Target, a TusA family sulfurtransferase from Succinivibrionaceae: MNKDIDTVGLRCPEPLMVVRREMRNLSNGDTLTVKADDPSTDRDFELLCIHMGYKMLKKDLKGPVLSFVMQK

Starting antibody Fv: VH: EVQLVQSGAEVKKPGSSVKVSCKASGGTSSSYAVSWVRQAPGQGLEWMGVIDRVTGLANYAQKFQGRVTITADESTSTAYMELSSLRSEDTAVYYCARGKGTPSELHYWGQGTLVTVSS VL: NFMLTQPHSVSESPGKTVTISCTRSSGSIEDIDVQWYQQRPGSAPTTVIYEDNKRASGVPDRFSGSIDSSSNSASLTISGLKTEDEADYYCQSLDLSTLISVFGGGTKLTVL

Co-folded model of the target and the binder:
Amino acid sequence: MNKDIDTVGLRCPEPLMVVRREMRNLSNGDTLTVKADDPSTDRDFELLCIHMGYKMLKKDLKGPVLSFVMQK
Amino acid sequence: EVQLVQSGAEVKKPGSSVKVSCKASGGTSSSYAVSWVRQAPGQGLEWMGVIDRVTGLANYAQKFQGRVTITADESTSTAYMELSSLRSEDTAVYYCARGKGTPSELHYWGQGTLVTVSS
Amino acid sequence: NFMLTQPHSVSESPGKTVTISCTRSSGSIEDIDVQWYQQRPGSAPTTVIYEDNKRASGVPDRFSGSIDSSSNSASLTISGLKTEDEADYYCQSLDLSTLISVFGGGTKLTVL
Repeated sequence: MNKDIDTVGLRCPEPLMVVRREMRNLSNGDTLTVKADDPSTDRDFELLCIHMGYKMLKKDLKGPVLSFVMQK
Repeated sequence: EVQLVQSGAEVKKPGSSVKVSCKASGGTSSSYAVSWVRQAPGQGLEWMGVIDRVTGLANYAQKFQGRVTITADESTSTAYMELSSLRSEDTAVYYCARGKGTPSELHYWGQGTLVTVSS
Repeated sequence: NFMLTQPHSVSESPGKTVTISCTRSSGSIEDIDVQWYQQRPGSAPTTVIYEDNKRASGVPDRFSGSIDSSSNSASLTISGLKTEDEADYYCQSLDLSTLISVFGGGTKLTVL
């Protein structure tokens, strides 16, 4: 199962909190597709994956809107 | 099961640096992080930082930012924690730890390395 | 940034039930996952509870974890208390605003 969320316009730490909250409601193996425009999200989402054991499946860092696919 | 074996006890003078090693055996995983936690005598646990062993991405507690460097050598399955500008209050047992199913659960712990800082 | 506050010590008799609290200083306890560790003298810590209420493998079911939103705290509850449960207990969580892990100050459990 995949869920799409939009964090465009949010700034640190708000995108982290949104992703963490959404991940709590997912099952193991589910994916979360996240759009963001805060430049810090590349480092922050990688660190979140380290701490929470999520897997970063895909990143698209080209353009003002960043896209991430993370798996629980 | 994963075992974490740390380097031996060290005695250091104030102002010097220490580098503690943590060698893993019995398993490897690109998704597992290595955390460092210390405990001063008679005190509680204090988180120092974490590294992703594959990417080399590290993060540190604010208190240690600028004094701590955590690194990993995947070819030897060994992580390192280096703390510089040592003071007497840095006297502690230093632990490395890893998660089992999730990194938020620090399931595997090294035996601890006593670092004594005395003049 | 937040702190996790634990009582310095608790004591209780064998066979009884004890609860160790872990109170979040700012922000909601519901926004974090809480881990609990046991540490016996001279030993490294071992996990008891992770993700608020999940027992680590090999941990007896008389250990349980819970969250209380009204007091903004997590609790470790040990029923059927045994002398071997005498240890220090630490709660821990991740501070999302800094991506730094936070430990509580620790609680010494005495079994009398």

The site is largely helical. Target Arg20 and Arg24 face the light chain, Arg43 and Ile50 face the heavy chain, and Leu47 and His51 meet both. Numbering is sequential along each chain. All structures and binding effects here come from evaluating computer-generated interfaces, not from measurement.

## Mutant 1

Q: Heavy-chain Ser31 has no steady target contact. Does binding get worse or better with Ser31Asn?

A: Most likely neither, by prediction. Asn31 also makes no lasting contact, and the starting design stays.

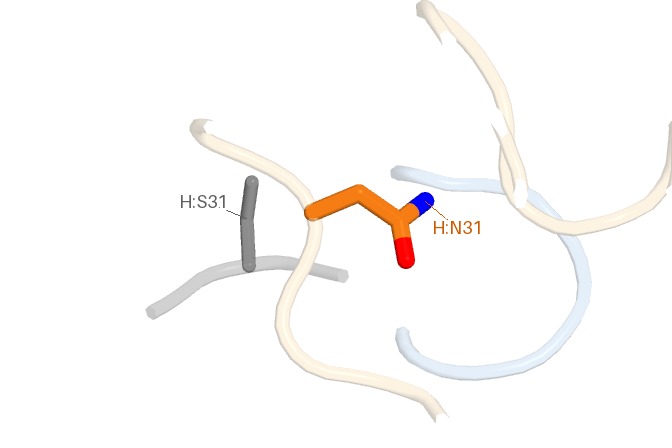
Heavy-chain Ser31Asn, old side chain gray and new orange, with no target residue (blue in other close-ups) near enough to draw. Here and below, any dashes link polar atoms that lie close in one sampled model; the text counts only contacts that most of the models share.

## Mutant 2

Q: Heavy-chain Ala33 grazes target Ile50, and light-chain Asp33 forms salt bridges with target Arg20 and Arg24. Could heavy-chain Ala33Arg/light-chain Asp33Thr weaken the interaction?

A: Yes, the predicted weakening is large. No reliable structure emerges. Lost charge pairing or a crowded arginine could be responsible.

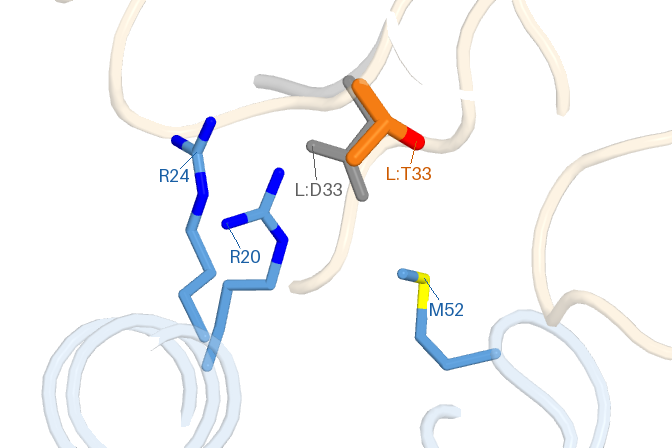
Light-chain Asp33Thr laid onto the earlier pose, with target Arg20, Arg24 and Met52.

## Mutant 3

Q: Light-chain Leu99 rests against target Leu16, Asp44 and Leu47, and its backbone hydrogen-bonds to target His51. Is binding preserved with Leu99Phe?

A: No, predicted binding is reduced. The ring adds packing with target Leu48 and His51, but heavy-chain contacts with target Glu46, Leu47 and Ile50 are lost. Its bulk may shift the antibody.

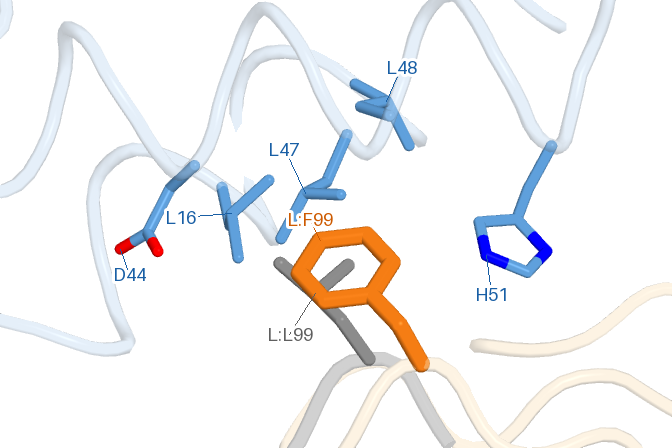
Light-chain Leu99Phe among target Leu16, Asp44, Leu47, Leu48 and His51.

## Mutant 4

Q: Heavy-chain Leu57 touches target Glu46, Leu47 and Ile50, while light-chain Leu99 meets target Leu16, Asp44 and Leu47. Would heavy-chain Leu57His/light-chain Leu99Tyr disrupt binding?

A: Yes, severe disruption is predicted, and the antibody's placement becomes uncertain. Tyrosine may share phenylalanine's poor fit, though the histidine could also contribute.

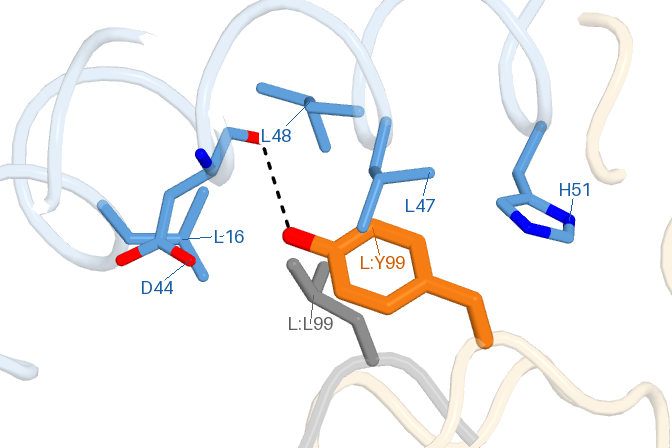
Light-chain Leu99Tyr with target Leu16, Asp44, Leu47, Leu48 and His51.

## Mutant 5

Q: Heavy-chain Asn59 hydrogen-bonds to target Arg43 and touches target Leu47; light-chain Asp52 has no steady contact. True or false: heavy-chain Asn59Tyr/light-chain Asp52Gln would boost affinity.

A: False; predicted affinity goes down. Without a dependable structure, a lost hydrogen bond and reduced negative charge are only possible explanations.

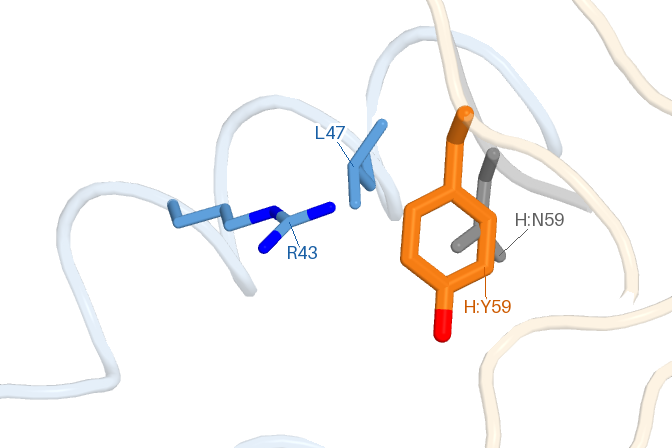
Heavy-chain Asn59Tyr beside target Arg43 and Leu47.

## Mutant 6

Q: Heavy-chain Ser104 shares a backbone hydrogen bond with target His51, and light-chain Asp31 brushes target Arg24. Is binding worse or better with heavy-chain Ser104Ala/light-chain Asp31Arg?

A: Neither is expected. Alanine keeps the bond, and the arginine's backbone bonds to target Arg20. Such contacts probably depend little on the side chain.

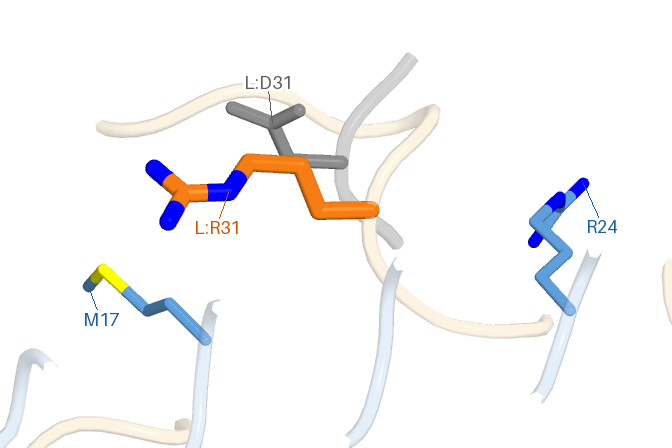
Light-chain Asp31Arg with target Met17 and Arg24.

## Mutant 7

Q: Light-chain Glu30 hydrogen-bonds through its backbone to target Arg24. Could Glu30Trp weaken the interaction?

A: Unlikely; modelled binding stays similar. Tryptophan keeps the same bond, which may explain why so different a residue is tolerated.

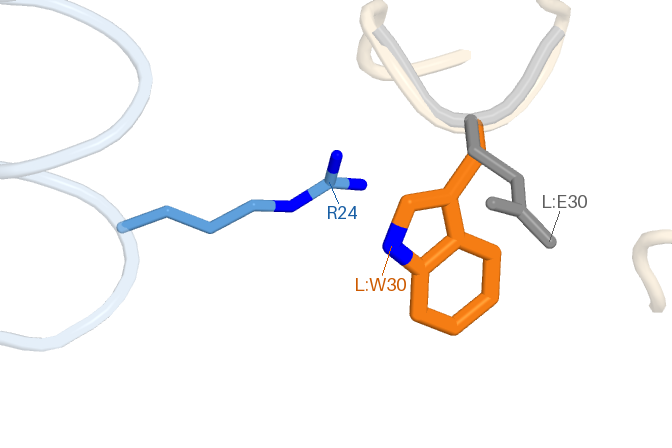
Light-chain Glu30Trp beside target Arg24.

## Mutant 8

Q: Light-chain Ile32 only skims target Arg24. Is binding preserved with Ile32Tyr?

A: Yes, essentially preserved in the prediction. Tyrosine brushes target Met17, and light-chain Ser97 leaves target Pro13. These contacts seem peripheral.

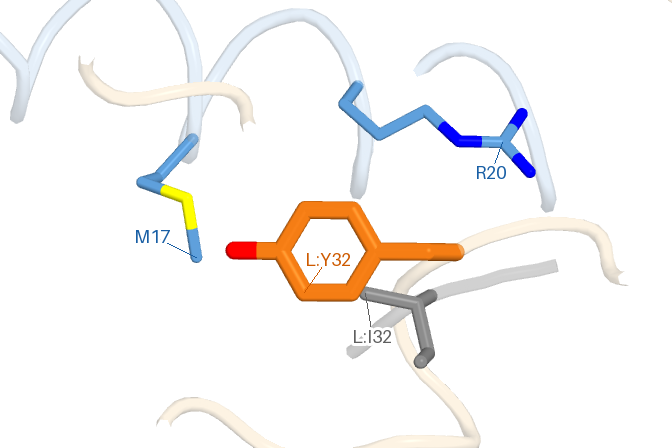
Light-chain Ile32Tyr with target Met17 and Arg20.

## Mutant 9

Q: Heavy-chain Leu57 and light-chain Leu99 both lie against target Leu47 and its neighbors. Would heavy-chain Leu57Val/light-chain Leu99Ala disrupt binding?

A: Yes, computed binding falls sharply, with no trustworthy structure. Shortening both side chains probably leaves this hydrophobic patch poorly covered, though their effects are not separated.

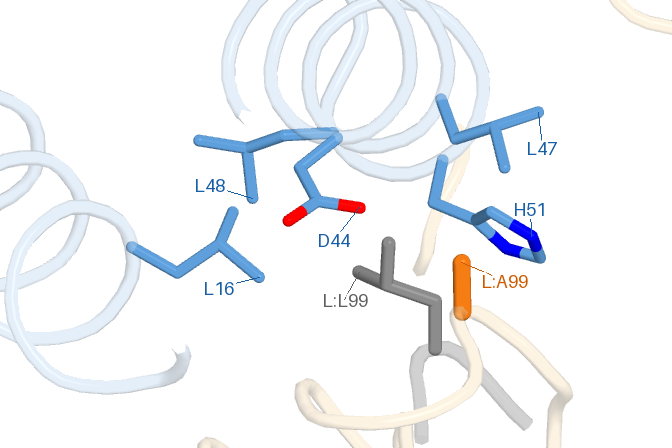
Light-chain Leu99Ala among target Leu16, Asp44, Leu47, Leu48 and His51.

## Mutant 10

Q: Light-chain Ser101 makes no lasting target contact. True or false: Ser101Ile would boost affinity.

A: True, predicted affinity rises greatly, making this the best design so far. Ile101 and heavy-chain Val50 now press against target His51, whose backbone gains a hydrogen bond from heavy-chain Ser104. Heavy-chain Thr102 also reaches target Met52. The larger hydrophobic side chain likely completes a pocket around the histidine.

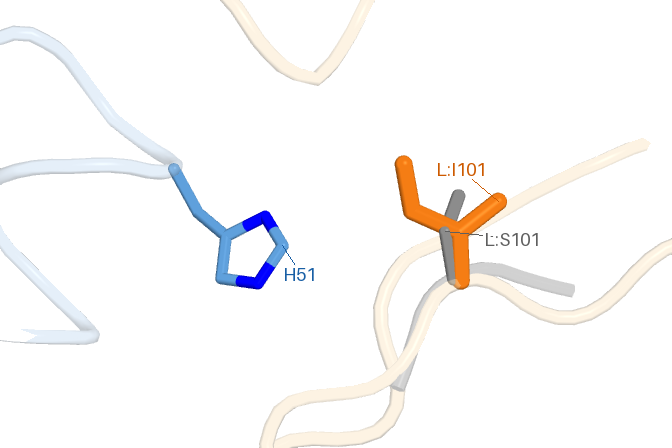
Light-chain Ser101Ile beside target His51.

## Mutant 11

Q: With light-chain Ile101 carried forward, heavy-chain Ser31 still lacks a partner and heavy-chain Ala33 grazes target Ile50. Does binding get worse or better with Ser31Asn/Ala33Gly?

A: Better, by prediction, and both mutations are kept. Gly33 forms a backbone-to-backbone hydrogen bond with target Ile50. Asn31 lies along target Gly53, Tyr54 and Lys55, bonding to the tyrosine's backbone. Since Ser31Asn alone changes little in mutant 1, removing alanine's methyl group probably lets the loop approach.

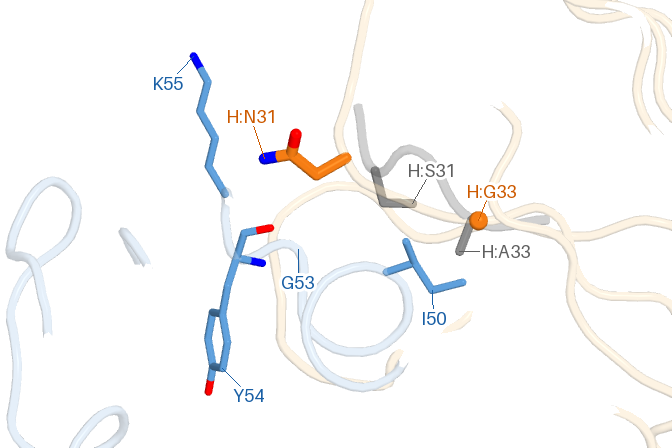
Heavy-chain Ser31Asn/Ala33Gly, the old binder laid onto the new pose, with target Ile50, Gly53, Tyr54 and Lys55.

## Mutant 12

Q: In the best design so far, heavy-chain Thr102 has no steady contact. Could Thr102Arg weaken the interaction?

A: Yes, it is expected to weaken it greatly. Arginine touches target Met52 but sits near target Arg20, and heavy-chain Tyr32 loses its packing. Repulsion between positive charges is a likely cause.

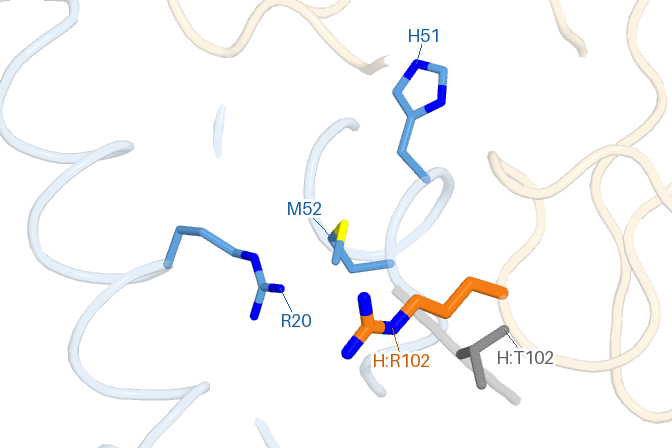
Heavy-chain Thr102Arg with target Arg20, His51 and Met52.

## Mutant 13

Q: Light-chain Leu94 sits against target His51. Is binding preserved with Leu94Trp?

A: No, predicted binding is much reduced. Tryptophan keeps that contact and adds target Leu48 and Met52, so contacts alone do not explain the loss. The ring may overfill the pocket.

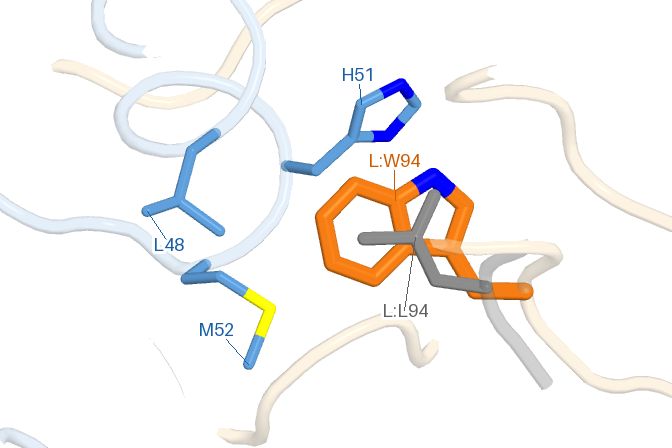
Light-chain Leu94Trp with target Leu48, His51 and Met52.

## Mutant 14

Q: Heavy-chain Pro103 leans on target Met52, while light-chain Ile100 has no consistent partner. Would heavy-chain Pro103Gly/light-chain Ile100Thr disrupt binding?

A: No, it enhances predicted binding, and both mutations join the best design so far. Both new residues graze target His51, and the glycine also brushes target Met52. Heavy-chain Ser104 loses its backbone bond, and the contacts do not explain the gain. The loops may be less strained, but neither mutation is tested alone.

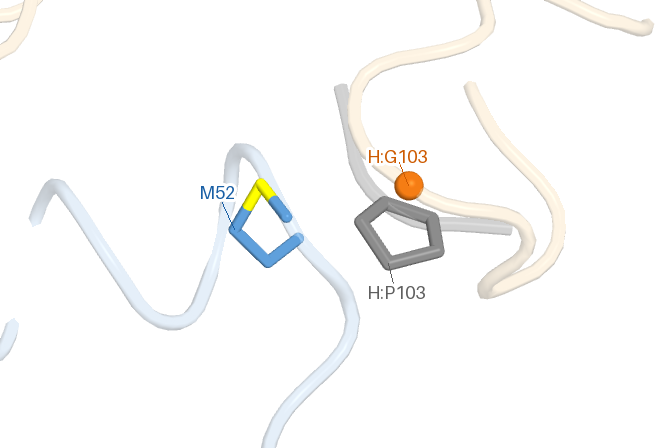
Heavy-chain Pro103Gly beside target Met52.

## Mutant 15

Q: Heavy-chain Leu57 now touches target Arg43 and Leu47, and heavy-chain Gly103 skims target His51 and Met52. True or false: Leu57Ala/Gly103Ser would boost affinity.

A: False; computed affinity stays level, and neither is kept. Ala57 loses contact, while Ser103 forms a backbone bond with target Met52 and heavy-chain Thr102 reaches target Tyr54 and Lys72. Gains and losses may cancel.

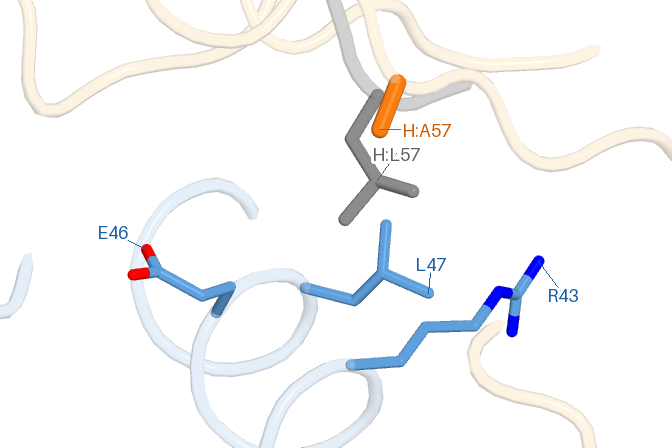
Heavy-chain Leu57Ala with target Arg43, Glu46 and Leu47.

## Mutant 16

Q: Light-chain Leu99 now contacts target Leu16, Asp44, Leu47 and Leu48. Is binding worse or better with Leu99Lys?

A: Most likely neither, by prediction, so leucine stays. Lysine retains most of the packing and forms a salt bridge with target Asp44. Its flexible carbon chain probably stands in for leucine, with the pairing offsetting the cost of burying a charge.

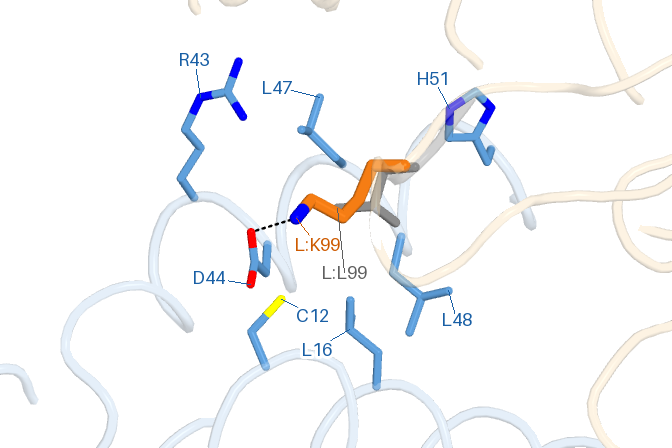
Light-chain Leu99Lys with target residues including Leu16, Asp44, Leu47 and His51.

## Mutant 17

Q: Heavy-chain Ser104 now only brushes target His51 and Met52. Could Ser104Gly weaken the interaction?

A: Unlikely; modelled binding stays similar, and serine remains. Glycine makes the same faint contacts, although heavy-chain Trp47 leaves target His51. As with alanine earlier, the hydroxyl seems dispensable.

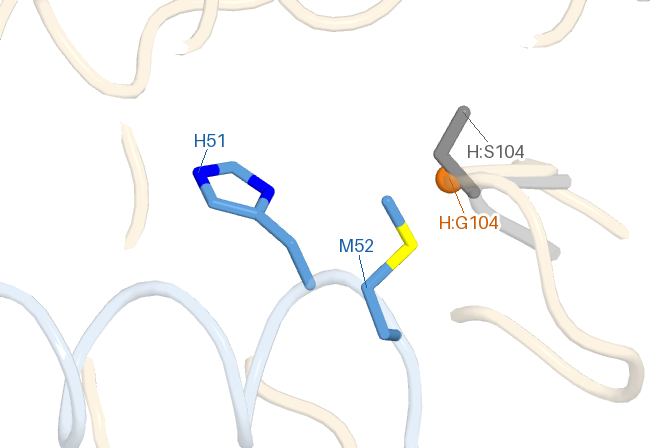
Heavy-chain Ser104Gly beside target His51 and Met52.

## Mutant 18

Q: Heavy-chain Val50 rests on target Ile50 and His51, and heavy-chain Ile51 just reaches target Ile50. Is binding preserved with Val50Pro/Ile51Leu?

A: No, predicted binding is reduced. Proline touches only target His51, while leucine's contact stays faint. Backbone bonds from heavy-chain Gly33 to target Ile50 and from light-chain Ile32 to target Arg20 disappear. Proline may distort the strand, though either mutation could contribute.

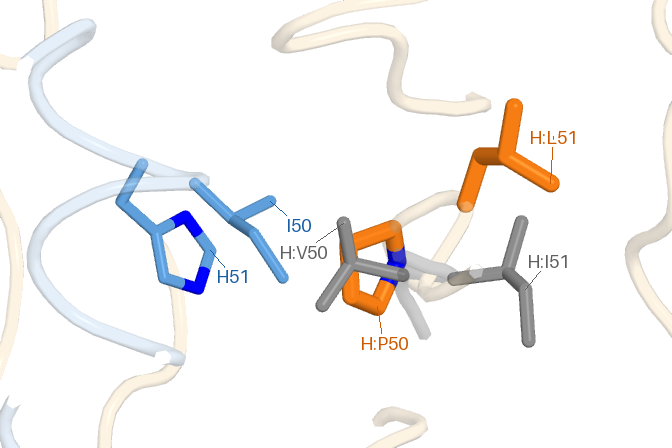
Heavy-chain Val50Pro/Ile51Leu with target Ile50 and His51.

## What the predictions favor

The best design overall is mutant 14, predicted to bind far better than the start. It carries heavy-chain Ser31Asn/Ala33Gly/Pro103Gly and light-chain Ile100Thr/Ser101Ile.

Final sequence: VH: EVQLVQSGAEVKKPGSSVKVSCKASGGTSSNYGVSWVRQAPGQGLEWMGVIDRVTGLANYAQKFQGRVTITADESTSTAYMELSSLRSEDTAVYYCARGKGTGSELHYWGQGTLVTVSS VL: NFMLTQPHSVSESPGKTVTISCTRSSGSIEDIDVQWYQQRPGSAPTTVIYEDNKRASGVPDRFSGSIDSSSNSASLTISGLKTEDEADYYCQSLDLSTLTIVFGGGTKLTVL

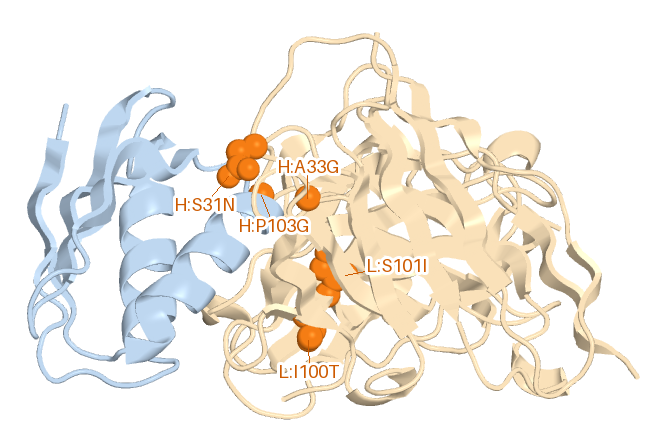
The final complex, target pale blue and binder pale orange, with side chains that differ from the start as orange spheres.

The predictions favor a snug hydrophobic pocket around target His51, built from light-chain Leu94 and Ile101 and heavy-chain Trp47 and Val50. At light-chain position 99, a long, nonaromatic side chain, leucine or lysine, suits the patch around target Leu16, Asp44 and Leu47.

Around this core, they favor polar partners: light-chain Asp33 for target Arg20 and Arg24, light-chain Asp52 for target Arg24, and heavy-chain Asn59 for target Arg43. Heavy-chain Gly33 and Asn31 together reach the target backbone, and heavy-chain Gly103 with light-chain Thr100 is favored as a pair. Light-chain positions 30 to 32 and heavy-chain position 104 tolerate the changes tried.

They disfavor aromatic bulk at light-chain positions 94 and 99, and positive charge at heavy-chain position 102, near target Arg20. On the evidence of paired mutations, also avoid shortening heavy-chain Leu57 and light-chain Leu99 together, removing the partners of the target's arginines, or placing proline at heavy-chain position 50.